The starting design is a 92-residue minibinder that lays its third and fourth helices against the target, a PAS domain S-box protein from an unclassified Caloramator.

Target sequence: MIANMVLEKIIDKMQNAFAYHKVVYDDKNKPIDYEFIYVNNAFEELTGLKKQEVIGEKVTKIIPNIKESSLNWIEYYSKIAENESEGHIEQYFDIWDRWYKIDVFSPEKGYFATLFYDITDMKKQQNR

Starting binder: SKTQRDIAALKEVIKVLEDNFGDQPAAQKAVKLIKKAIKILEKVDKGEATKEDMAELMELLLEILQILVDNFPGQGPVQKVIIFIFRRYNPN

This is the structural model for those sequences.
């Protein structure tokens, strides 16, 4: 949950899809999953995943084939969360047949947030 | 320092706004507010910031973010200011 009500309203209305997560670790401190803490309205519109379906759930339950992706998203995001760093990527997601620009950052060790923007139309125009 | 890196990040936001949108009143207003936020961060770096300064800093950042999402919703400054706010004010 976002603690500031004004900030939460701003994030809910913005066009970028926003998600905030906590890394899940096994008993050997290996990152094995992540949990949805918050998502905004644009995230719901972009992905088709609803807030009431994802909050408190793990990504492997919500997106069961996430581990079949070309990028190990759990490992990638957990490294950012562990190091309190940032990342910027453009990636095609086979499961949605869409290109996303993804900005990821960690505000606190073990946590990370993502900003998604669908760039599929831009990619189609660039290729033609 | 951490505060100096924060100041540098906000200066980069100013540069992006001025370079790409400098003729727009919304960008000009955002830049003025970011400069005020930087002045408060300079006080933080010196250990001179009060509780009132920190409250003002948060209000400035929220106003800046609102201007940016209203006027430049898909642009880099939105992401950078969100990142800044979360790292400073929303640890969990």
């Amino acid at each position: 949950m976002i603690a500031n009500m004004v900030l939460e309203k701003i994030i809910d209305k913005m066009q970028n899809a926003f998600a905030y997560h906590k890394v899940v670790y096994d008993d050997k401190n290996k990152p094995i999953d992540y949990e949805f803490i918050y998502v905004n309205n644009a995230f719901e519109e972009l992905t088709g995943l609803k807030k009431q379906e994802v909050i408190g759930e793990k990504v492997t339950k919500i997106i069961p084939n996430i581990k079949e992706s070309s990028l190990n998203w759990i490992e990638y995001y957990s490294k950012i969360a562990e190091n309190e760093s940032e990342g910027h990527i453009e990636q095609y997601f086979d499961i949605w047949d869409r290109w996303y620009k993804i900005d990821v950052f960690s505000p606190e060790k073990g946590y990370f947030a993502t900003l998604f923007y669908d760039i599929t139309d831009m990619k189609k125009q660039q290729n033609r | 320092s951490k505060t100096q890196r924060d100041i540098a990040a906000l200066k980069e936001v100013i540069k992006v706004l001025e370079d790409n949108f400098g003729d727009q009143p919304a960008a000009q207003k955002a830049v003025k507010l970011i400069k005020k936020a930087i002045k408060i961060l300079e006080k933080v770096d010196k250990g001179e910031a009060t509780k009132e300064d920190m409250a003002e800093l948060m209000e400035l950042l929220l106003e800046i973010l609102q201007i940016l999402v209203d006027n430049f919703p898909g642009q880099g400054p939105v992401q950078k200011v969100i990142i800044f706010i979360f790292r400073r004010y929303n640890p969990n």

On binder helix 3, Leu62, Leu65, Gln66 and Val69 gather around the target's Ile10. Binder helix 4 reaches across to the target's strands, with Ile82, Ile83 and Phe86 against target Phe105 and Arg87 in a salt bridge with target Glu86. All structures and outcomes here come from computational prediction, so real binding may differ. Each trial makes its swaps in the working design, the best binder so far, and is compared with it.

The first trial pairs I83F with R87F, and predicted affinity falls sharply. Both rings on helix 4 find nonpolar partners, Phe83 around target Ile11 and Met14, and Phe87 at target Tyr20 and Pro107. However, the arginine's salt bridge and hydrogen bond go, and the binder shifts, losing contacts elsewhere. The added bulk may be hard to seat.

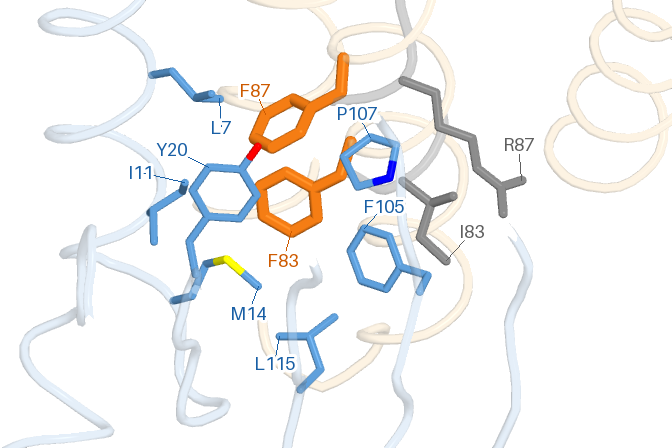
R87F and I83F near target Ile11, Met14, Tyr20 and Pro107, with old side chains gray, new ones orange and target residues blue. The close-ups each come from a single predicted structure, whose polar contacts are dashed; the text counts only contacts that most of the models share.

With L65Y and P73N, predicted affinity decreases steeply. Binder position 65 moves from target Ile10 to Met14, while loop position 73 trades target Gln15 for Tyr117 and a hydrogen bond to Asn16. In the shifted pose, binder Gln66 and Val69 also leave Ile10, which suggests that the new bond is poor payment for disturbing this cluster.

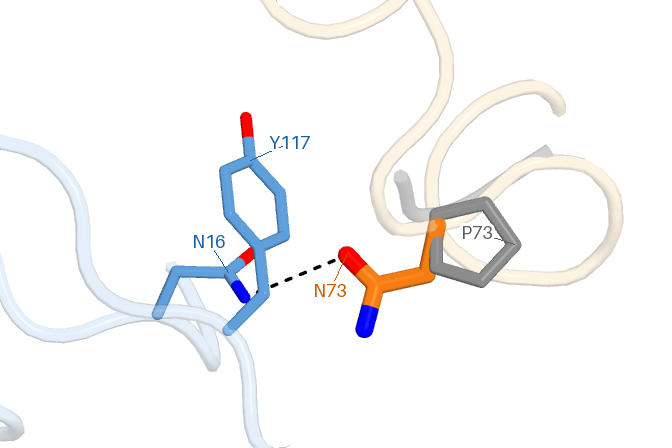
P73N with target Asn16 and Tyr117, the old binder laid onto the new pose.

Q79M and F86Y together lower predicted affinity. The binder adopts a different pose, with position 79 moving from target Asp103 and Leu115 to Met14. Binder Phe86 nestles among nonpolar target residues, including Leu7, Ile11 and Phe18, but tyrosine keeps only Leu7. Its hydroxyl may suit that setting poorly, though either swap could be responsible.

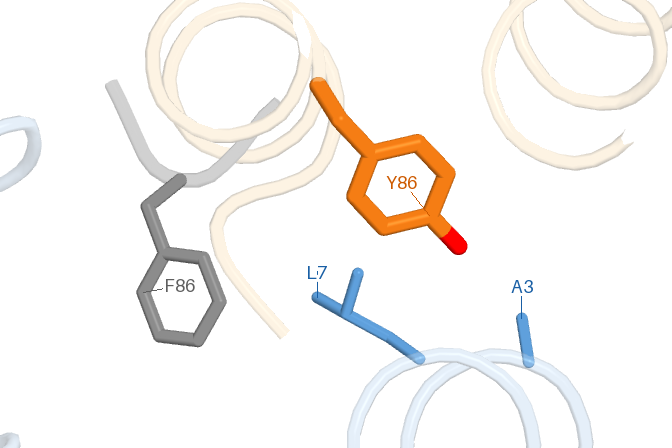
F86Y with target Ala3 and Leu7, the old binder laid onto the new pose.

Predicted affinity falls with V78F and I83L. Binder Val78 only grazes target Met14, and the larger ring finds no lasting partner. Leu83 adds target Leu7, Ile11 and Phe18 to its contact with Phe105, but the binder shifts, and its Ile82 and Ile85 lose their holds on the target helix.

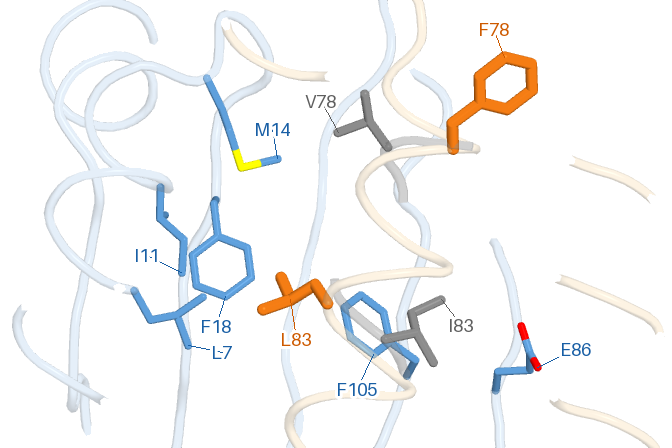
I83L and V78F near target Leu7, Ile11, Met14, Phe18 and Phe105.

Next come G76A and F84R, and predicted affinity rises. Neither original residue on helix 4 has a steady target contact. Now Ala76 rests against target Asn16 and Tyr117, while Arg84 lies along target Phe105 and Pro107 and forms a salt bridge with Glu86. The pose shifts, bringing binder Lys2 to target Glu84. Alanine also favors a helix more than glycine does, so both swaps could contribute. They enter the working design.

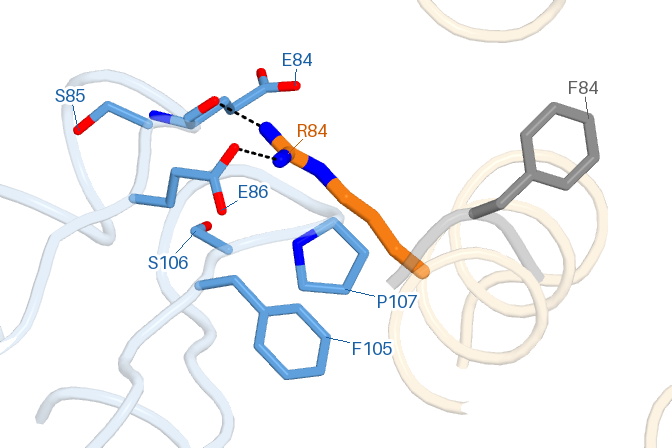
F84R with target Glu86, Phe105 and Pro107.

Under Q66M and R84E, predicted affinity holds about level. Binder Met66 touches target Ile10 as the glutamine does. Binder Glu84 keeps the contacts with target Phe105 and Pro107, although it puts a like charge near target Glu86. Unless the swaps offset each other, the salt bridge seems to matter little. Neither is kept.

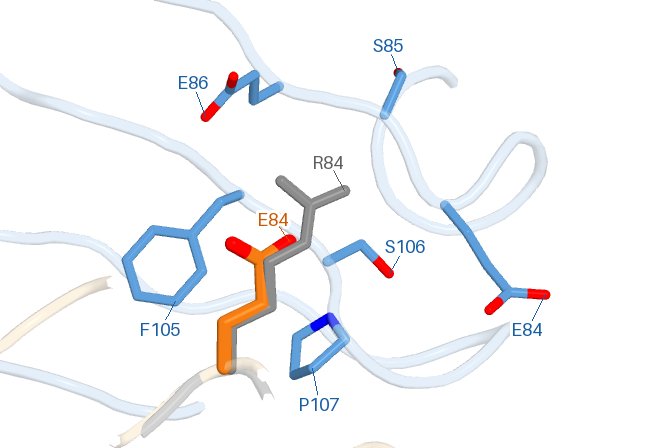
R84E with target Glu86, Phe105 and Pro107.

A76P alone sends predicted affinity far down. The alanine sits against target Asn16 and Tyr117, whereas the proline variant cannot be placed reliably. Proline's ring restricts the backbone and removes its amide hydrogen, which may distort this end of helix 4.

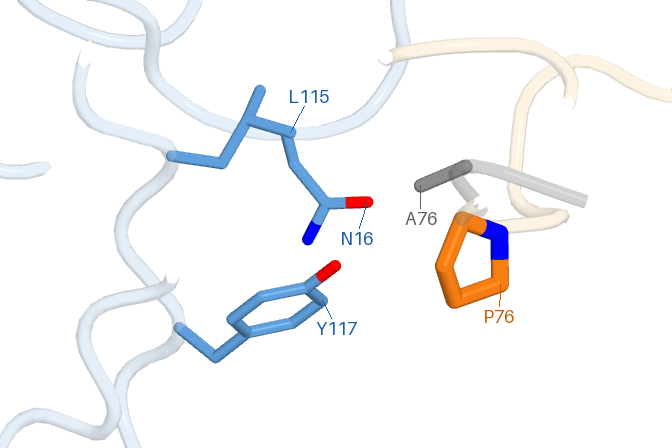
A76P with target Asn16, Leu115 and Tyr117.

I83D also brings a large decrease in predicted affinity. In the working design, Ile83 now sits among target Ile11, Met14 and Phe18, and aspartate leaves the pose uncertain. The likely cost is stripping water from a charged group in a nonpolar patch that offers it no partner.

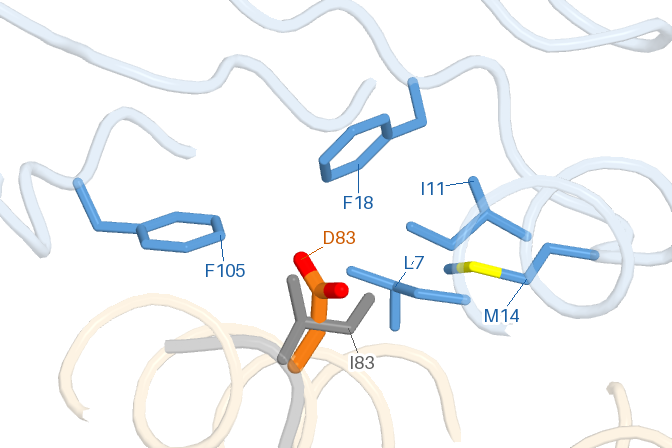
I83D near target Ile11, Met14 and Phe18, the variant laid onto the earlier pose.

With Q66E and P77N, predicted affinity increases. Glu66 on helix 3 keeps the contact with target Ile10 and adds a salt bridge to Lys13. On helix 4, the proline only brushes target Tyr117, while Asn77 lies against it and makes a hydrogen bond. Binder Lys80 loses a salt bridge to target Glu86, but the new polar links plausibly outweigh that. Both swaps are carried forward.

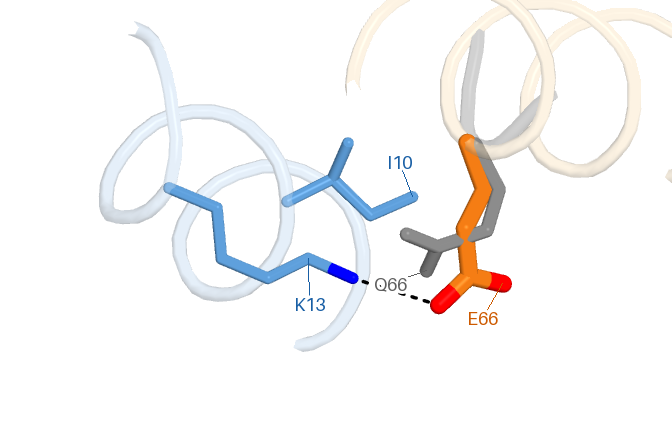
Q66E with target Ile10 and Lys13.

Predicted affinity decreases with A76S. The serine stays against target Tyr117 and even makes a hydrogen bond to Asn16, so the contacts alone do not explain the loss. Perhaps its hydroxyl gives up better bonds with water, or its weaker preference for a helix counts against it.

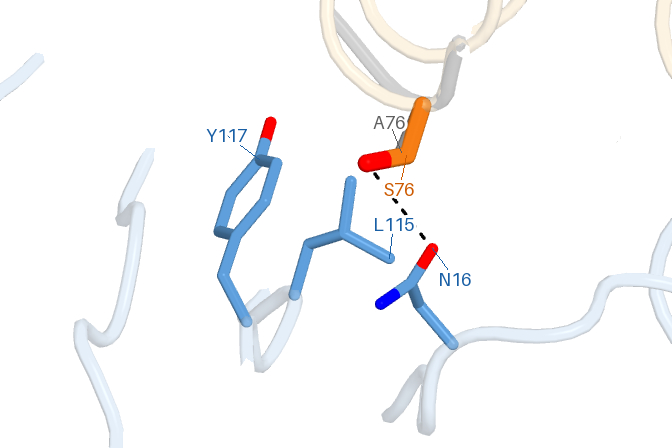
A76S with target Asn16, Leu115 and Tyr117.

The pair I83V and R84V lowers predicted affinity. Val83 leaves target Ile11, Met14 and Phe18 for Phe105 and Pro107, the arginine's former partners, and Val84 makes no steady contact. As the binder shifts, its Ala76 loses target Asn16 and Tyr117, and its Lys80 loses target Asp103. The shorter side chains seem unable to hold helix 4 in place.

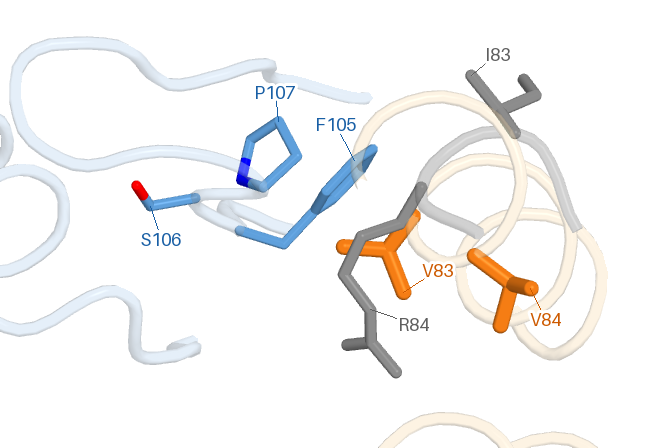
I83V and R84V near target Phe105 and Pro107, the old binder laid onto the new pose.

When L65K is combined with A76Q, predicted affinity falls steeply. No dependable pose emerges. Lysine brings a charge to where binder Leu65 meets target Ile10, and glutamine needs more room than alanine beside target Asn16 and Tyr117. Either could be the cause.

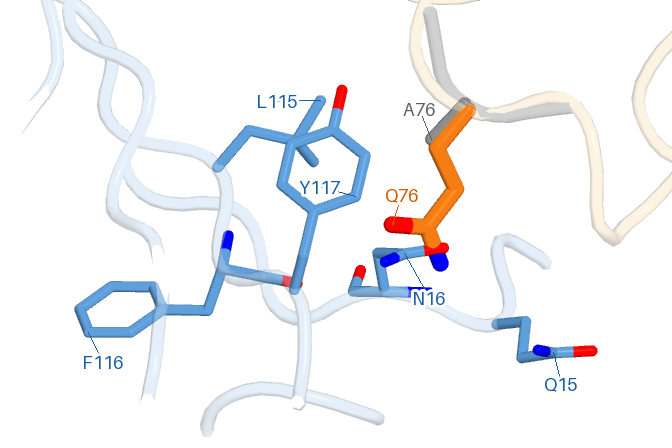
A76Q near target Asn16 and Tyr117, the variant laid onto the earlier pose.

R87L raises predicted affinity. Leucine keeps the arginine's contacts with target Tyr20 and Pro107 but gives up Leu7 and a hydrogen bond to Asn4. Binder Arg84 also loses its salt bridge to target Glu86. Since the gain comes despite these losses, a medium-sized nonpolar side chain probably suits the two rings better than a long, charged one. Leu87 joins the working design.

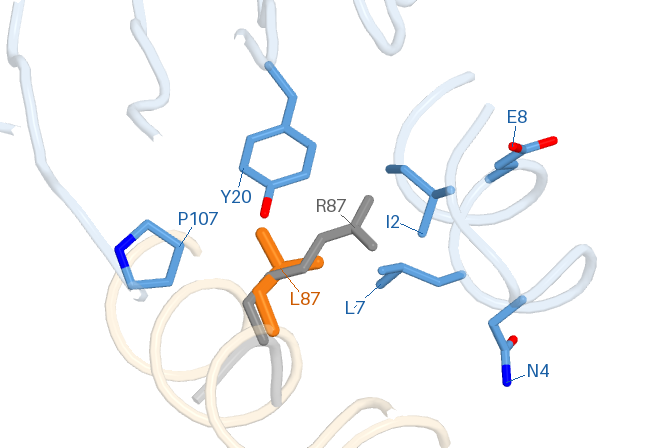
R87L with target Asn4, Leu7, Tyr20 and Pro107.

With N77I and L87V, predicted affinity falls. Binder position 77 loses its backbone hydrogen bond to target Tyr117, and neighboring Ala76 lets go of target Asn16. Val87 still meets target Tyr20 and Pro107, perhaps less snugly. The visible losses cluster around position 77, but the trial does not separate the swaps.

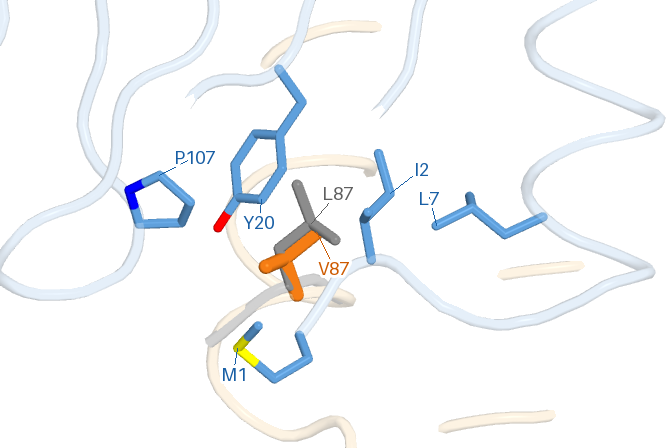
L87V with target Tyr20 and Pro107.

L87W decreases predicted affinity. Tryptophan retains target Tyr20 and Pro107 and adds Leu7, and binder Arg84 regains its salt bridge. These gains do not account for the result. The large ring may simply fit less comfortably than leucine.

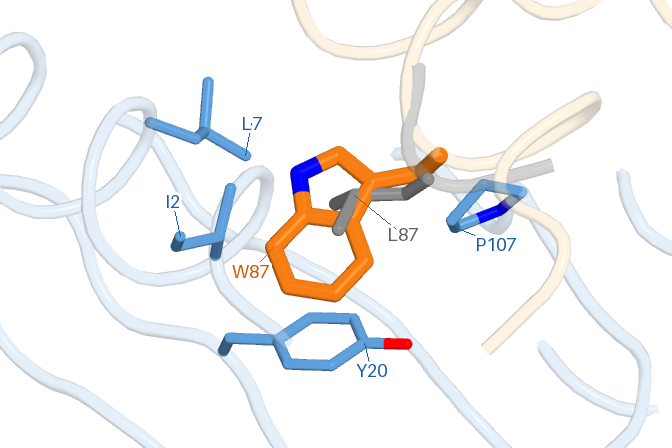
L87W with target Leu7, Tyr20 and Pro107.

N90I leaves predicted affinity essentially unchanged. In the binder's terminal loop, asparagine and isoleucine alike only skim target Ile2, Ala3 and Asn4, so a nonpolar side chain probably has little to bury. The working design keeps Asn90.

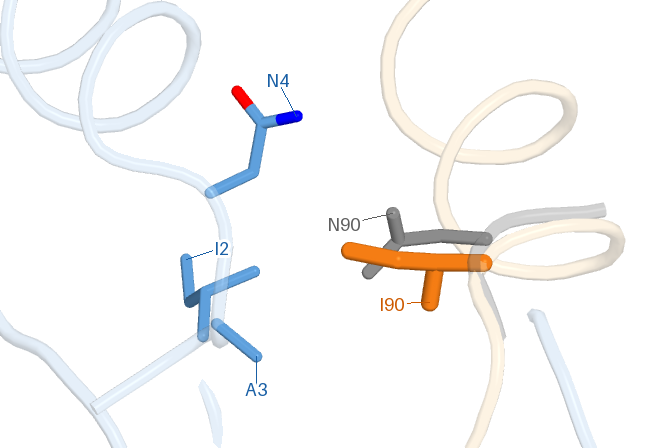
N90I with target Ile2, Ala3 and Asn4.

For K80E with I83E, the fall in predicted affinity is large. The variant has no trustworthy pose. Binder Lys80 pairs with target Asp103 and lies across Phe105 and Leu115, so reversing its charge could turn attraction into repulsion. Glu83 brings an acid to the nonpolar patch where aspartate fares badly, and might be enough to cause the loss by itself.

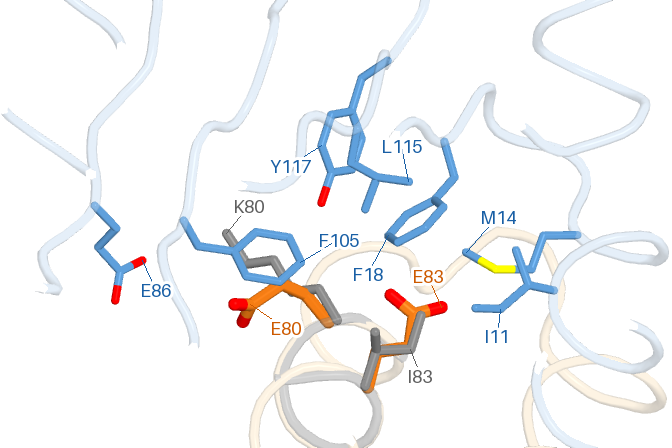
K80E and I83E near target Ile11, Met14, Phe18 and Phe105, the variant laid onto the earlier pose.

I83A and N92S together decrease predicted affinity. Ala83 keeps target Phe18 but exchanges Ile11 and Met14 for Phe105 and Leu115, and Ser92 loses the binder's terminal hydrogen bond to target Glu108. The pose shifts, drawing binder Leu62 and Glu66 off target Ile10. Alanine may be too small to fill the patch, though the lost bond could matter too.

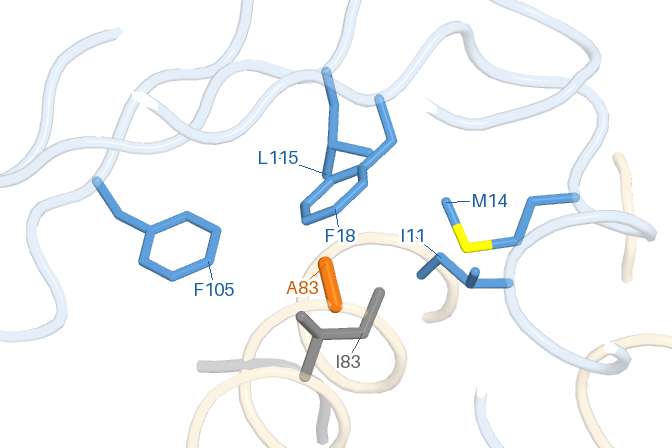
I83A with target Ile11, Met14, Phe18, Phe105 and Leu115.

The best design overall carries Q66E, G76A, P77N, F84R and R87L. Its predicted affinity is far above that of the start, and its interface is modelled with confidence.

Final binder: SKTQRDIAALKEVIKVLEDNFGDQPAAQKAVKLIKKAIKILEKVDKGEATKEDMAELMELLLEILEILVDNFPGQANVQKVIIRIFLRYNPN

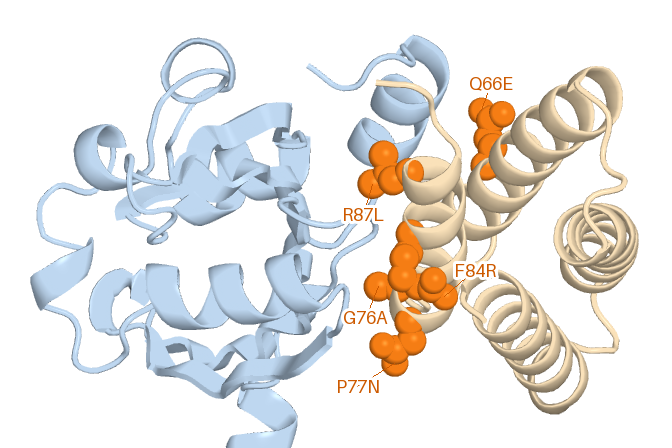
The whole final complex, with the target pale blue, the binder pale orange and side chains that differ from the start as orange spheres.

Against this target, the predictions favor a nonpolar center with well-placed charges around it. On binder helix 3, Leu62, Leu65 and Val69 cover target Ile10, while Glu66 and Asp70 pair with target Lys13. On helix 4, they favor alanine at 76 beside target Asn16 and Tyr117, isoleucine at 83 against target Ile11, Met14 and Phe18, and leucine at 87 against target Tyr20 and Pro107. Binder Asn77 bonding to target Tyr117 and binder Lys80 pairing with target Asp103 also appear worth keeping, though neither is tested alone. Binder position 84 seems to need enough length to reach target Phe105 and Pro107 more than it needs a particular charge.

The predictions disfavor an acid at binder position 83, proline or serine at 76, and tryptophan at 87. They also caution against trading a settled nonpolar fit for extra contacts, since an added hydrogen bond or salt bridge can accompany a fall in predicted affinity.